# Substitutions in a nanobody against a phage coil-containing protein

The starting design is a 112-residue nanobody (VHH) with no confidently modelled position on its target. That target is a coil-containing protein from an unclassified Caudoviricetes phage, and the sequence used may be just one domain of it. All structures and binding changes here are computed, and none is measured in the lab.

Target: MPSLYELTATKRYLKNAWIVASRINSAEGRKLADDLYKLRQDLDREIEKVQAKVNKRAEKFNPDRHPKTGHYPKFGDGGS

Starting design: EVQLVESGGGLVQAGGSLRLSCVASGITVADSGLAWYRQPPGNERDWVATILEDLIDYADSVKGRFTVSRDNAKNTLYLQMNSLEPEDTATYYCWDFGSSIWGQGTLVTVSS

Backbone model:
């Protein structure tokens, strides 16, 4: 599983690639820049997944923590 | 929903200045990848400038004359256009990469 550091670094490189691609004054350049920007947004979702796994592991290893699973949020409702 | 509304266009003499505004809703201008394009009459849209966070880039034809800025309190992107030339005549559009939404455009006419 990629680390939050690696994912965050990847997000930074996508921003730099995106801004260079946005200079390409053509329909193809616009499409490339759009694709790079959308990949950067998709990466945000992957970062959220990794962060959730990290948080869940921390909850398991906290012996003072009482169970709060009854407050389970409605993950994935609405798909959006 | 995302909406972008450009304004500030008009008729100006060569050498003059205009400031264009793009007021956004449905996105946060401070955090969005945005661009200015222009479409001269009878021509394709040309890239003018792009901004995301601390990165701003300009087409060579406008460097030194045009400046992009933001007002986060008004959720507005600006294009300051100085030393205008007749070849800057175009409809100017803002573009949001996140939603792939264009504004409706604002016409700039530069007379010699």
């Amino acid at each position: 599983m990629p680390s939050l550091y690696e994912l965050t670094a990847t997000k930074r490189y996508l921003k730099n690639a995106w801004i260079v691609a946005s200079r390409i004054n053509s329909a193809e350049g616009r499409k490339l820049a759009d694709d790079l920007y959308k990949l950067r947004q998709d990466l945000d979702r992957e970062i959220e997944k990794v962060q959730a796994k990290v948080n869940k592991r921390a909850e398991k290893f906290n012996p003072d923590r009482h169970p709060k699973t009854g407050h389970y949020p409605k993950f994935g409702d609405g798909g959006s | 929903e995302v909406q972008l509304v450009e304004s500030g266009g008009g008729l100006v003499q060569a050498g003059g200045s205009l400031r264009l505004s793009c007021v956004a809703s449905g996105i946060t201008v401070a955090d969005s990848g945005l661009a200015w394009y222009r479409q001269p009459p009878g021509n394709e849209r040309d890239w003018v400038a792009t901004i995301l966070e601390d990165l701003i880039d300009y087409a060579d034809s406008v460097k030194g004359r045009f400046t992009v800025s933001r007002d986060n309190a008004k959720n507005t992107l600006y294009l300051q256009m100085n030393s205008l030339e007749p070849e800057d005549t175009a409809t100017y559009y803002c573009w949001d990469f996140g939603s792939s939404i264009w504004g409706q455009g604002t016409l700039v006419t530069v007379s010699s």

Numbering runs sequentially along each chain and follows no antibody scheme. Each step modifies the best design so far, called the reference, and is compared with it. Substitutions are always in the binder.

## Step 1: L52F and F97Y

Carrying L52F and F97Y, the binder is predicted to attach less firmly than the starting design. L52F puts an aromatic ring in CDR2, and F97Y adds a hydroxyl to a ring in CDR3. Neither design settles into a reliable pose, so contacts cannot explain the decline.

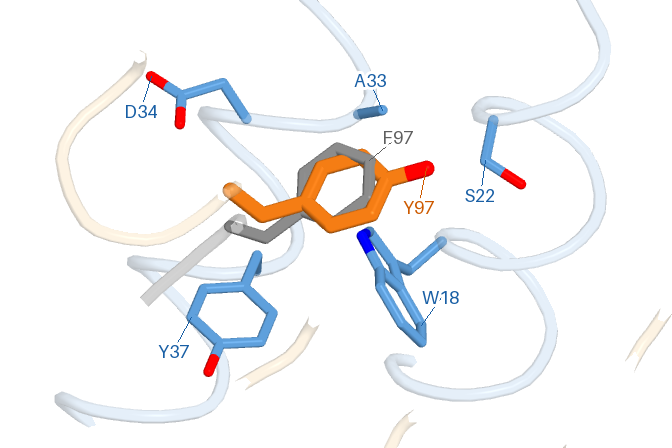
F97Y near target W18, A33, D34 and Y37, with the old side chain gray, the new one orange and target residues blue. Here and below, any dashes link polar atoms that lie close in one sampled model; the description keeps to bonds found in a majority of the models.

## Step 2: G33A and F97Y

If G33A and F97Y are tested together, they are expected to come out behind the reference. G33A adds a methyl group to CDR1 and restricts its backbone. The placement is still uncertain, leaving no interface to interpret.

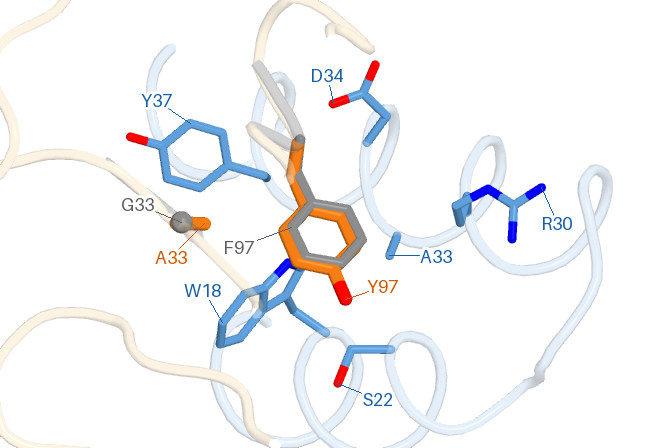
F97Y and G33A near target W18, R30, D34 and Y37, with the old binder laid onto the new pose.

## Step 3: G33A and L52F

With G33A and L52F in place, predicted binding is weaker than for the reference. The added nonpolar bulk in CDR1 and CDR2 again yields no dependable pose, and the starting design remains the reference.

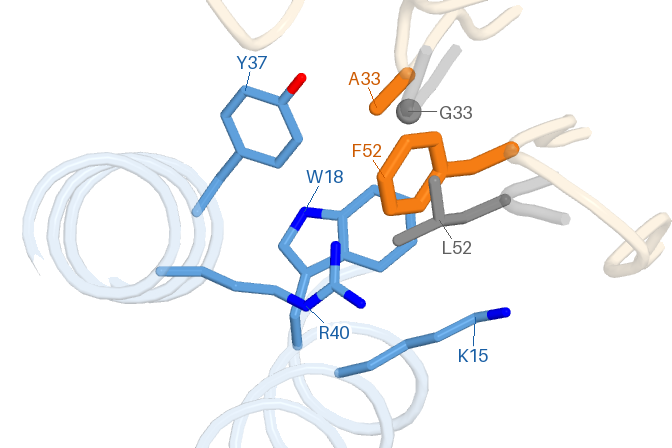
L52F and G33A near target K15, W18, Y37 and R40.

## Step 4: D57N, D96S and F97Y

The modelled interface after D57N, D96S and F97Y is plausibly far more stable. A defined pose appears on a largely helical face of the target. Binder Y97 packs against target W18, A33, D34 and Y37. In CDR2, N57 hydrogen-bonds to target R23, while S96 in CDR3 only grazes target D34.

Two negative charges are gone, and an aspartate at 96 might have repelled target D34. F97Y was not enough with its earlier partners, which suggests that removing one or both aspartates matters, though no substitution is isolated. All three carry forward in the new reference.

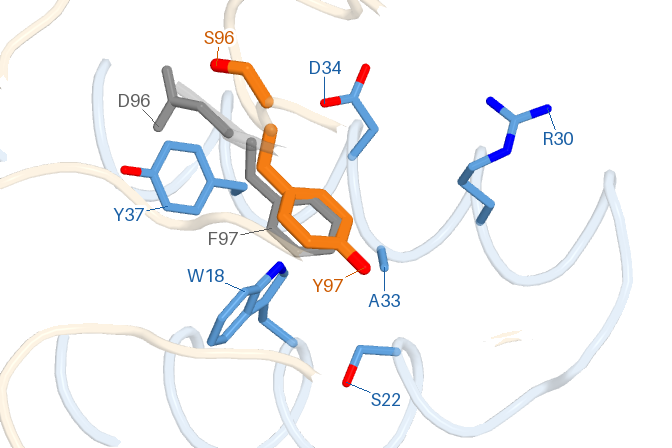
F97Y and D96S near target W18, R30, A33, D34 and Y37.

## Step 5: G98P and S100I

For the G98P and S100I variant, predicted affinity declines sharply, and the pose becomes uncertain. In the reference, these CDR3 positions make polar contacts: the G98 backbone hydrogen-bonds to target D34, and S100 to target D34 and K38. Proline has no backbone NH and isoleucine no hydroxyl, so either could undo this network.

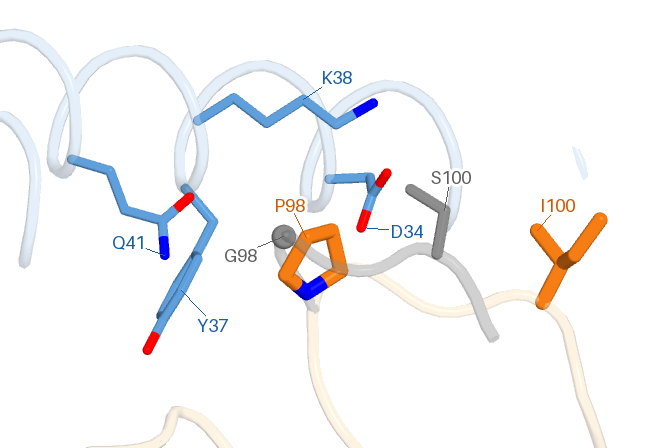
G98P and S100I near target D34, Y37, K38 and Q41.

## Step 6: I51P, L55N and S100G

The I51P, L55N and S100G variant probably binds much worse, by prediction. In the reference CDR2, I51 has slight contact with target W18, and L55 rests against target I19. The variant has no trustworthy pose. Proline may distort CDR2, asparagine offers I19 less nonpolar surface, and glycine lacks the hydroxyl that S100 presents to target D34 and K38. These effects cannot be separated.

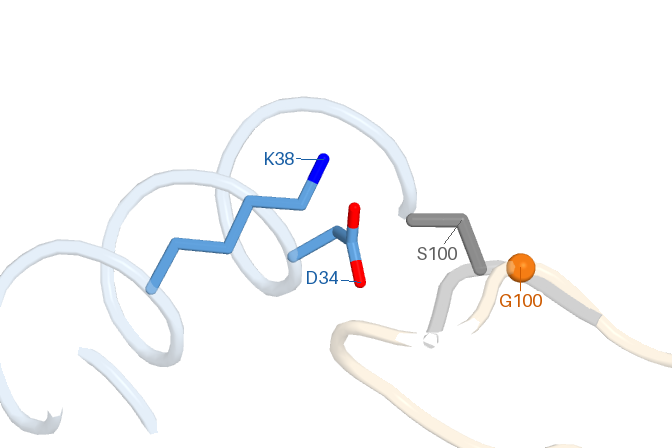
S100G near target D34 and K38.

## Step 7: I51L, L55A and Y97L

Carrying I51L, L55A and Y97L, the binder is predicted to attach far less firmly. The model no longer places it with confidence. I51L is a mild change at a marginal contact, but alanine shortens the side chain that meets target I19, and leucine replaces the ring lying against target W18 and Y37. Lost packing at either place is a reasonable explanation.

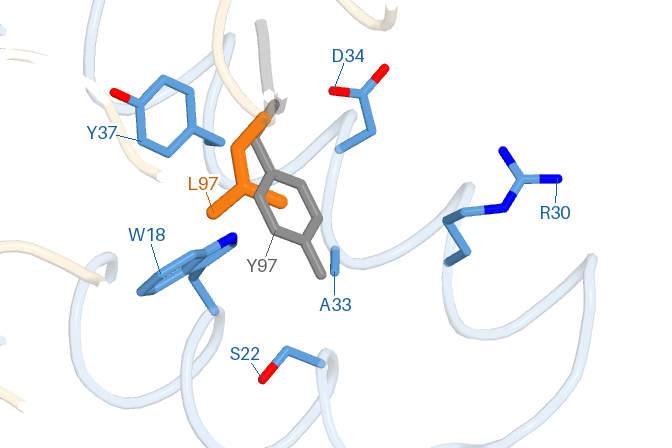
Y97L near target W18, A33, D34 and Y37, with the variant laid onto the earlier design's pose.

## Step 8: I51T, Y97L and G98D

If I51T, Y97L and G98D are tested, they are expected to fall well behind the reference. No clear pose survives. The ring at 97 is missing again, and G98D introduces a carboxylate where the binder backbone meets the acidic target D34. Both look more costly than threonine at 51, which scarcely reaches target W18, although this is an inference.

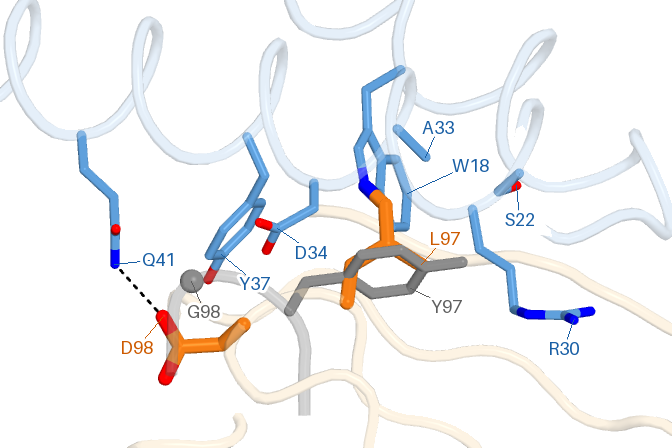
Y97L and G98D near target W18, D34, Y37 and Q41.

## Step 9: G33I, W95D and S100H

With G33I, W95D and S100H in place, predicted binding is much weaker, and the placement is unresolved. In the reference, the binder's G33 backbone hydrogen-bonds to target Y37, and W95 in CDR3 lies against target R30 and D34. A large branched residue may crowd position 33, while aspartate at 95 trades a broad ring for a negative charge near target D34. Histidine may also be too bulky to reproduce the S100 hydrogen bonds.

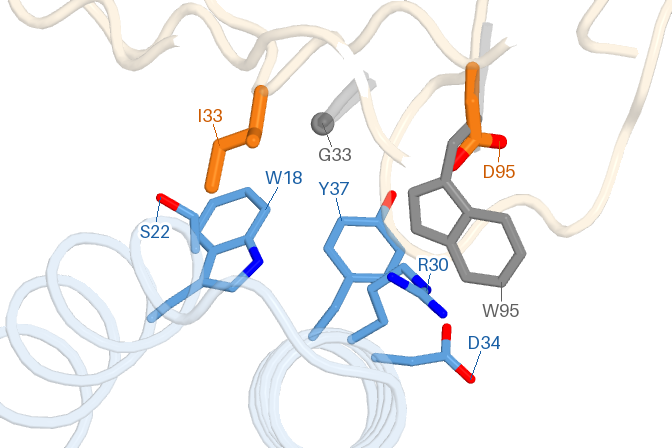
G33I and W95D near target W18, R30, D34 and Y37.

## Step 10: D31T and G98D

The modelled interface after D31T and G98D is plausibly far less stable, with no dependable pose. D31 in CDR1 only brushes target Y37 in the reference, so suspicion falls on G98D. It accompanies a large loss for the second time, consistent with crowding or repulsion at target D34, although D31T could contribute.

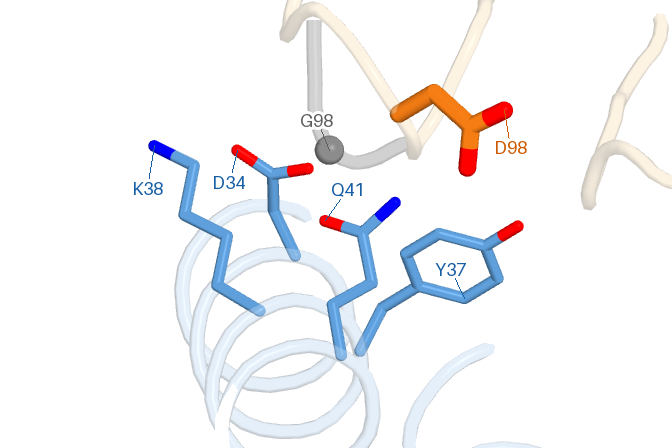
G98D near target D34, Y37, K38 and Q41, with the variant laid onto the earlier design's pose.

## Step 11: L52N, L55P and G98I

For the L52N, L55P and G98I variant, predicted affinity drops steeply, and the pose is lost. Binder L52 had packed against target K15, W18 and Y37, a surface that asparagine probably covers poorly. Proline at 55 may bend CDR2 away from target I19. Proline, aspartate and isoleucine at 98 have now all appeared in much weaker predictions, suggesting little room for a side chain, though none was tried alone.

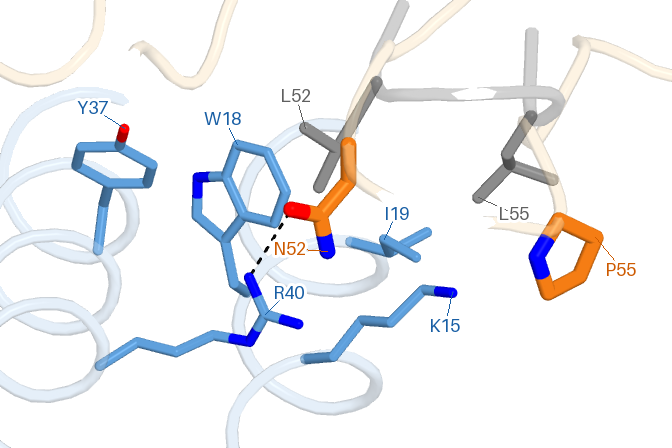
L52N and L55P near target K15, W18, I19, Y37 and R40.

## Step 12: I51D and L55E

The I51D and L55E variant probably binds about equally, by prediction. D51 skims target W18 just as isoleucine did. E55 keeps the packing on target I19, presumably through its methylene groups, and adds packing and a salt bridge with target K15. The cost of shedding water from the new charges may offset that gain. Neither position strictly requires a hydrophobic residue, and the step 4 design stays the reference.

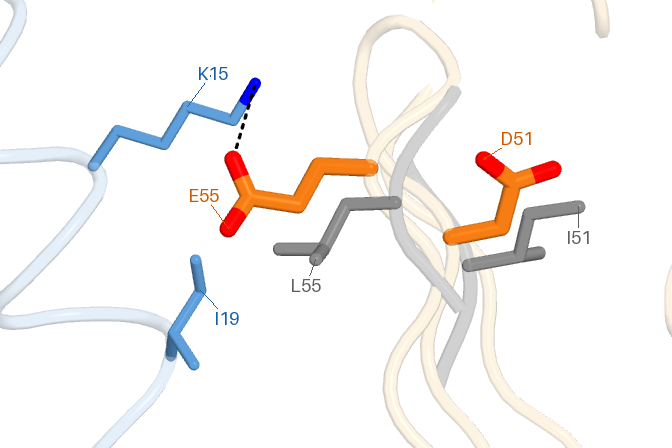
L55E and I51D, with target K15 and I19.

## Step 13: I51L and S96A

Carrying I51L and S96A, the binder is predicted to attach less firmly. Both positions keep their faint contacts, 51 with target W18 and 96 with target D34, but binder L52 loses its packing on target Y37. A small shift of the loops may be responsible, since the substituted residues' own contacts do not explain the decline.

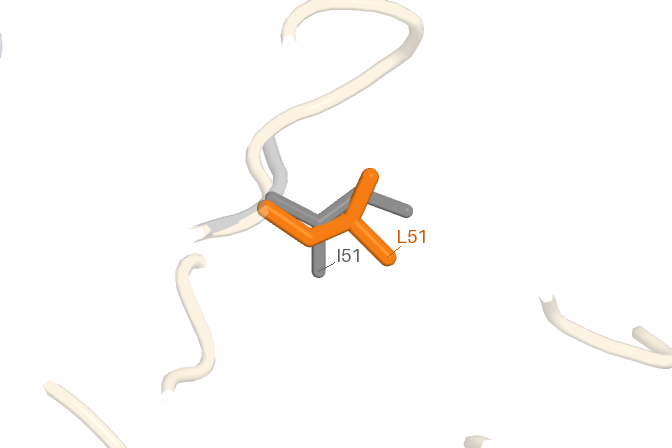
I51L, with no target residue close enough to be drawn.

## Step 14: G33A and L55Y

If G33A and L55Y are tested, they are expected to come out ahead of the reference. Binder A33 now packs against target W18 and Y37, where glycine offered only a backbone hydrogen bond to the latter. Y55 retains target I19 and extends to W18. Elsewhere, binder D31 gains a backbone hydrogen bond to target Y37 and D54 a salt bridge with target K15, while framework W47 loses its packing on target R23.

Fuller coverage of the target's aromatic rings is the likely benefit, though either substitution could supply it. G33A appeared in losing pairs before a pose existed, so its value may depend on context. Both substitutions enter the new reference.

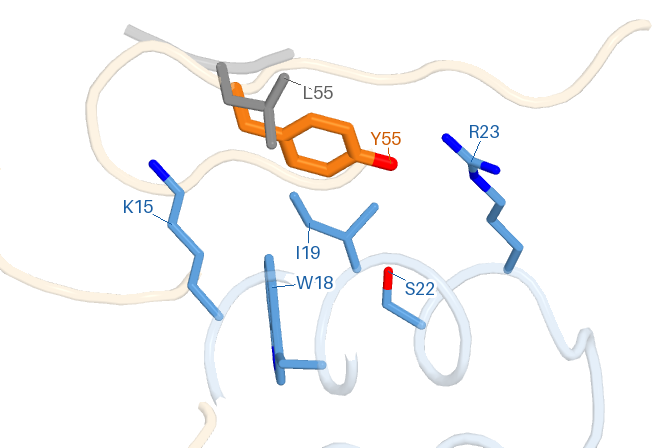
L55Y near target K15, W18, I19, S22 and R23.

## Step 15: D31K and L52F

With D31K and L52F in place, predicted binding is stronger than for the reference. F52 keeps leucine's contacts with target K15, W18 and Y37 and also reaches R40. K31 gives up the backbone hydrogen bond to target Y37 and only grazes it, and binder E53 loses a salt bridge with target R40.

The broader ring at 52 may outweigh those losses, but an effect of the charge reversal at 31 cannot be excluded. Like G33A, L52F fares better now that the binder has a pose. Both D31K and L52F carry forward.

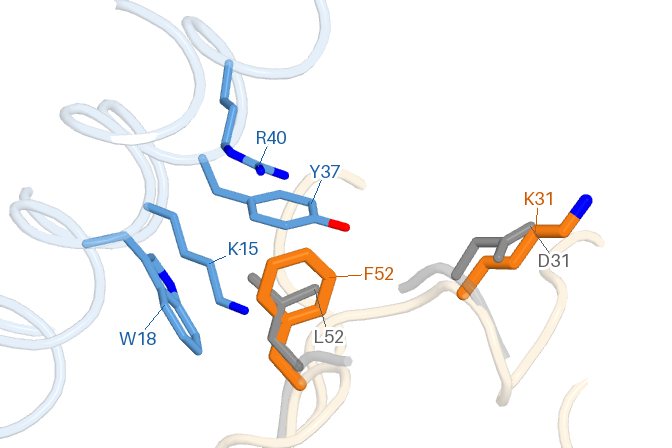
L52F and D31K, with target K15, W18, Y37 and R40.

## Step 16: F52L and Y55L

The modelled interface after F52L and Y55L is plausibly less stable. With both leucines restored, position 52 no longer reaches target R40, and position 55 no longer reaches target W18. Binder D54 loses its salt bridge with target K15, and W47 regains its packing on target R23. That exchange mirrors step 14, suggesting that it follows the residue at 55. The CDR2 rings appear useful as a pair, and the reference keeps them.

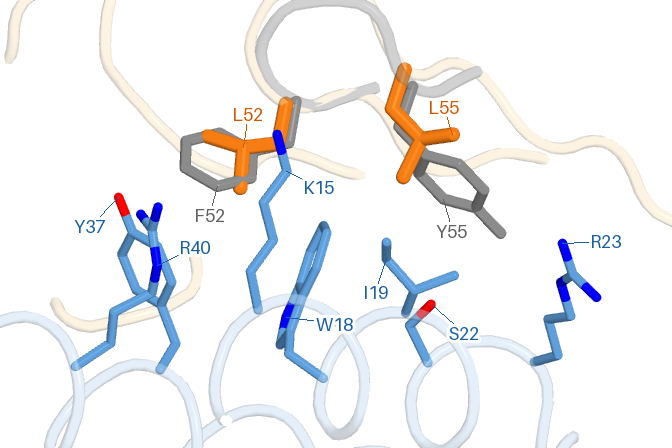
F52L and Y55L near target K15, W18, I19, Y37 and R40.

## The final design

The best design overall comes from step 15 and carries D31K, G33A, L52F, L55Y, D57N, D96S and F97Y. It is predicted to bind far better than the start, with a confidently modelled interface.

Final design: EVQLVESGGGLVQAGGSLRLSCVASGITVAKSALAWYRQPPGNERDWVATIFEDYINYADSVKGRFTVSRDNAKNTLYLQMNSLEPEDTATYYCWSYGSSIWGQGTLVTVSS

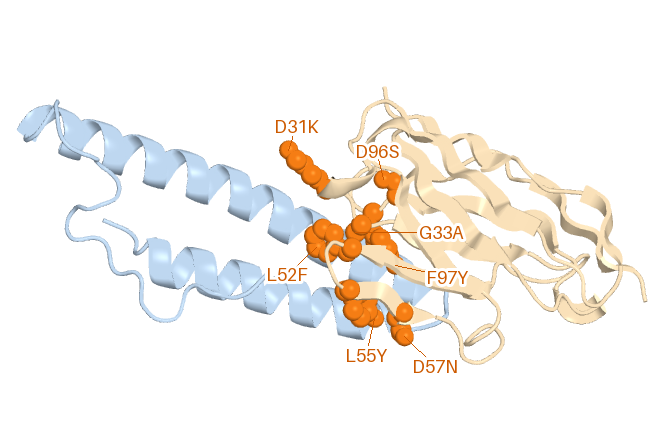
The whole final complex, with the target pale blue, the binder pale orange and side chains that differ from the start as orange spheres.

## What this target wants from a binder

The predictions favor aromatic cover for the patch around target W18, I19 and Y37. Binder F52, Y55 and Y97 provide it, with the small A33 and T50 filling in against target W18. Along the charged border, the binder's acidic E53 and D54 pair with target K15. The binder framework also takes part: Y37 and W102 join CDR3's W95 against target R30, and D46 and the W47 backbone hydrogen-bond to target N25.

Near target D34 and K38, the predictions favor small, uncharged binder residues: serine at 96, glycine at 98 and a serine hydroxyl at 100. Neutral asparagine at 57 accompanies the largest gain, while binder positions 31 and 51 make little direct contact.

The changes to avoid are a side chain at 98, replacement of S100, loss of the rings at 95 or 97, a bulky residue at 33, asparagine at 52, and alanine, asparagine or proline at 55. Each appears only alongside other substitutions, so these cautions are inferred from combinations predicted to bind much worse.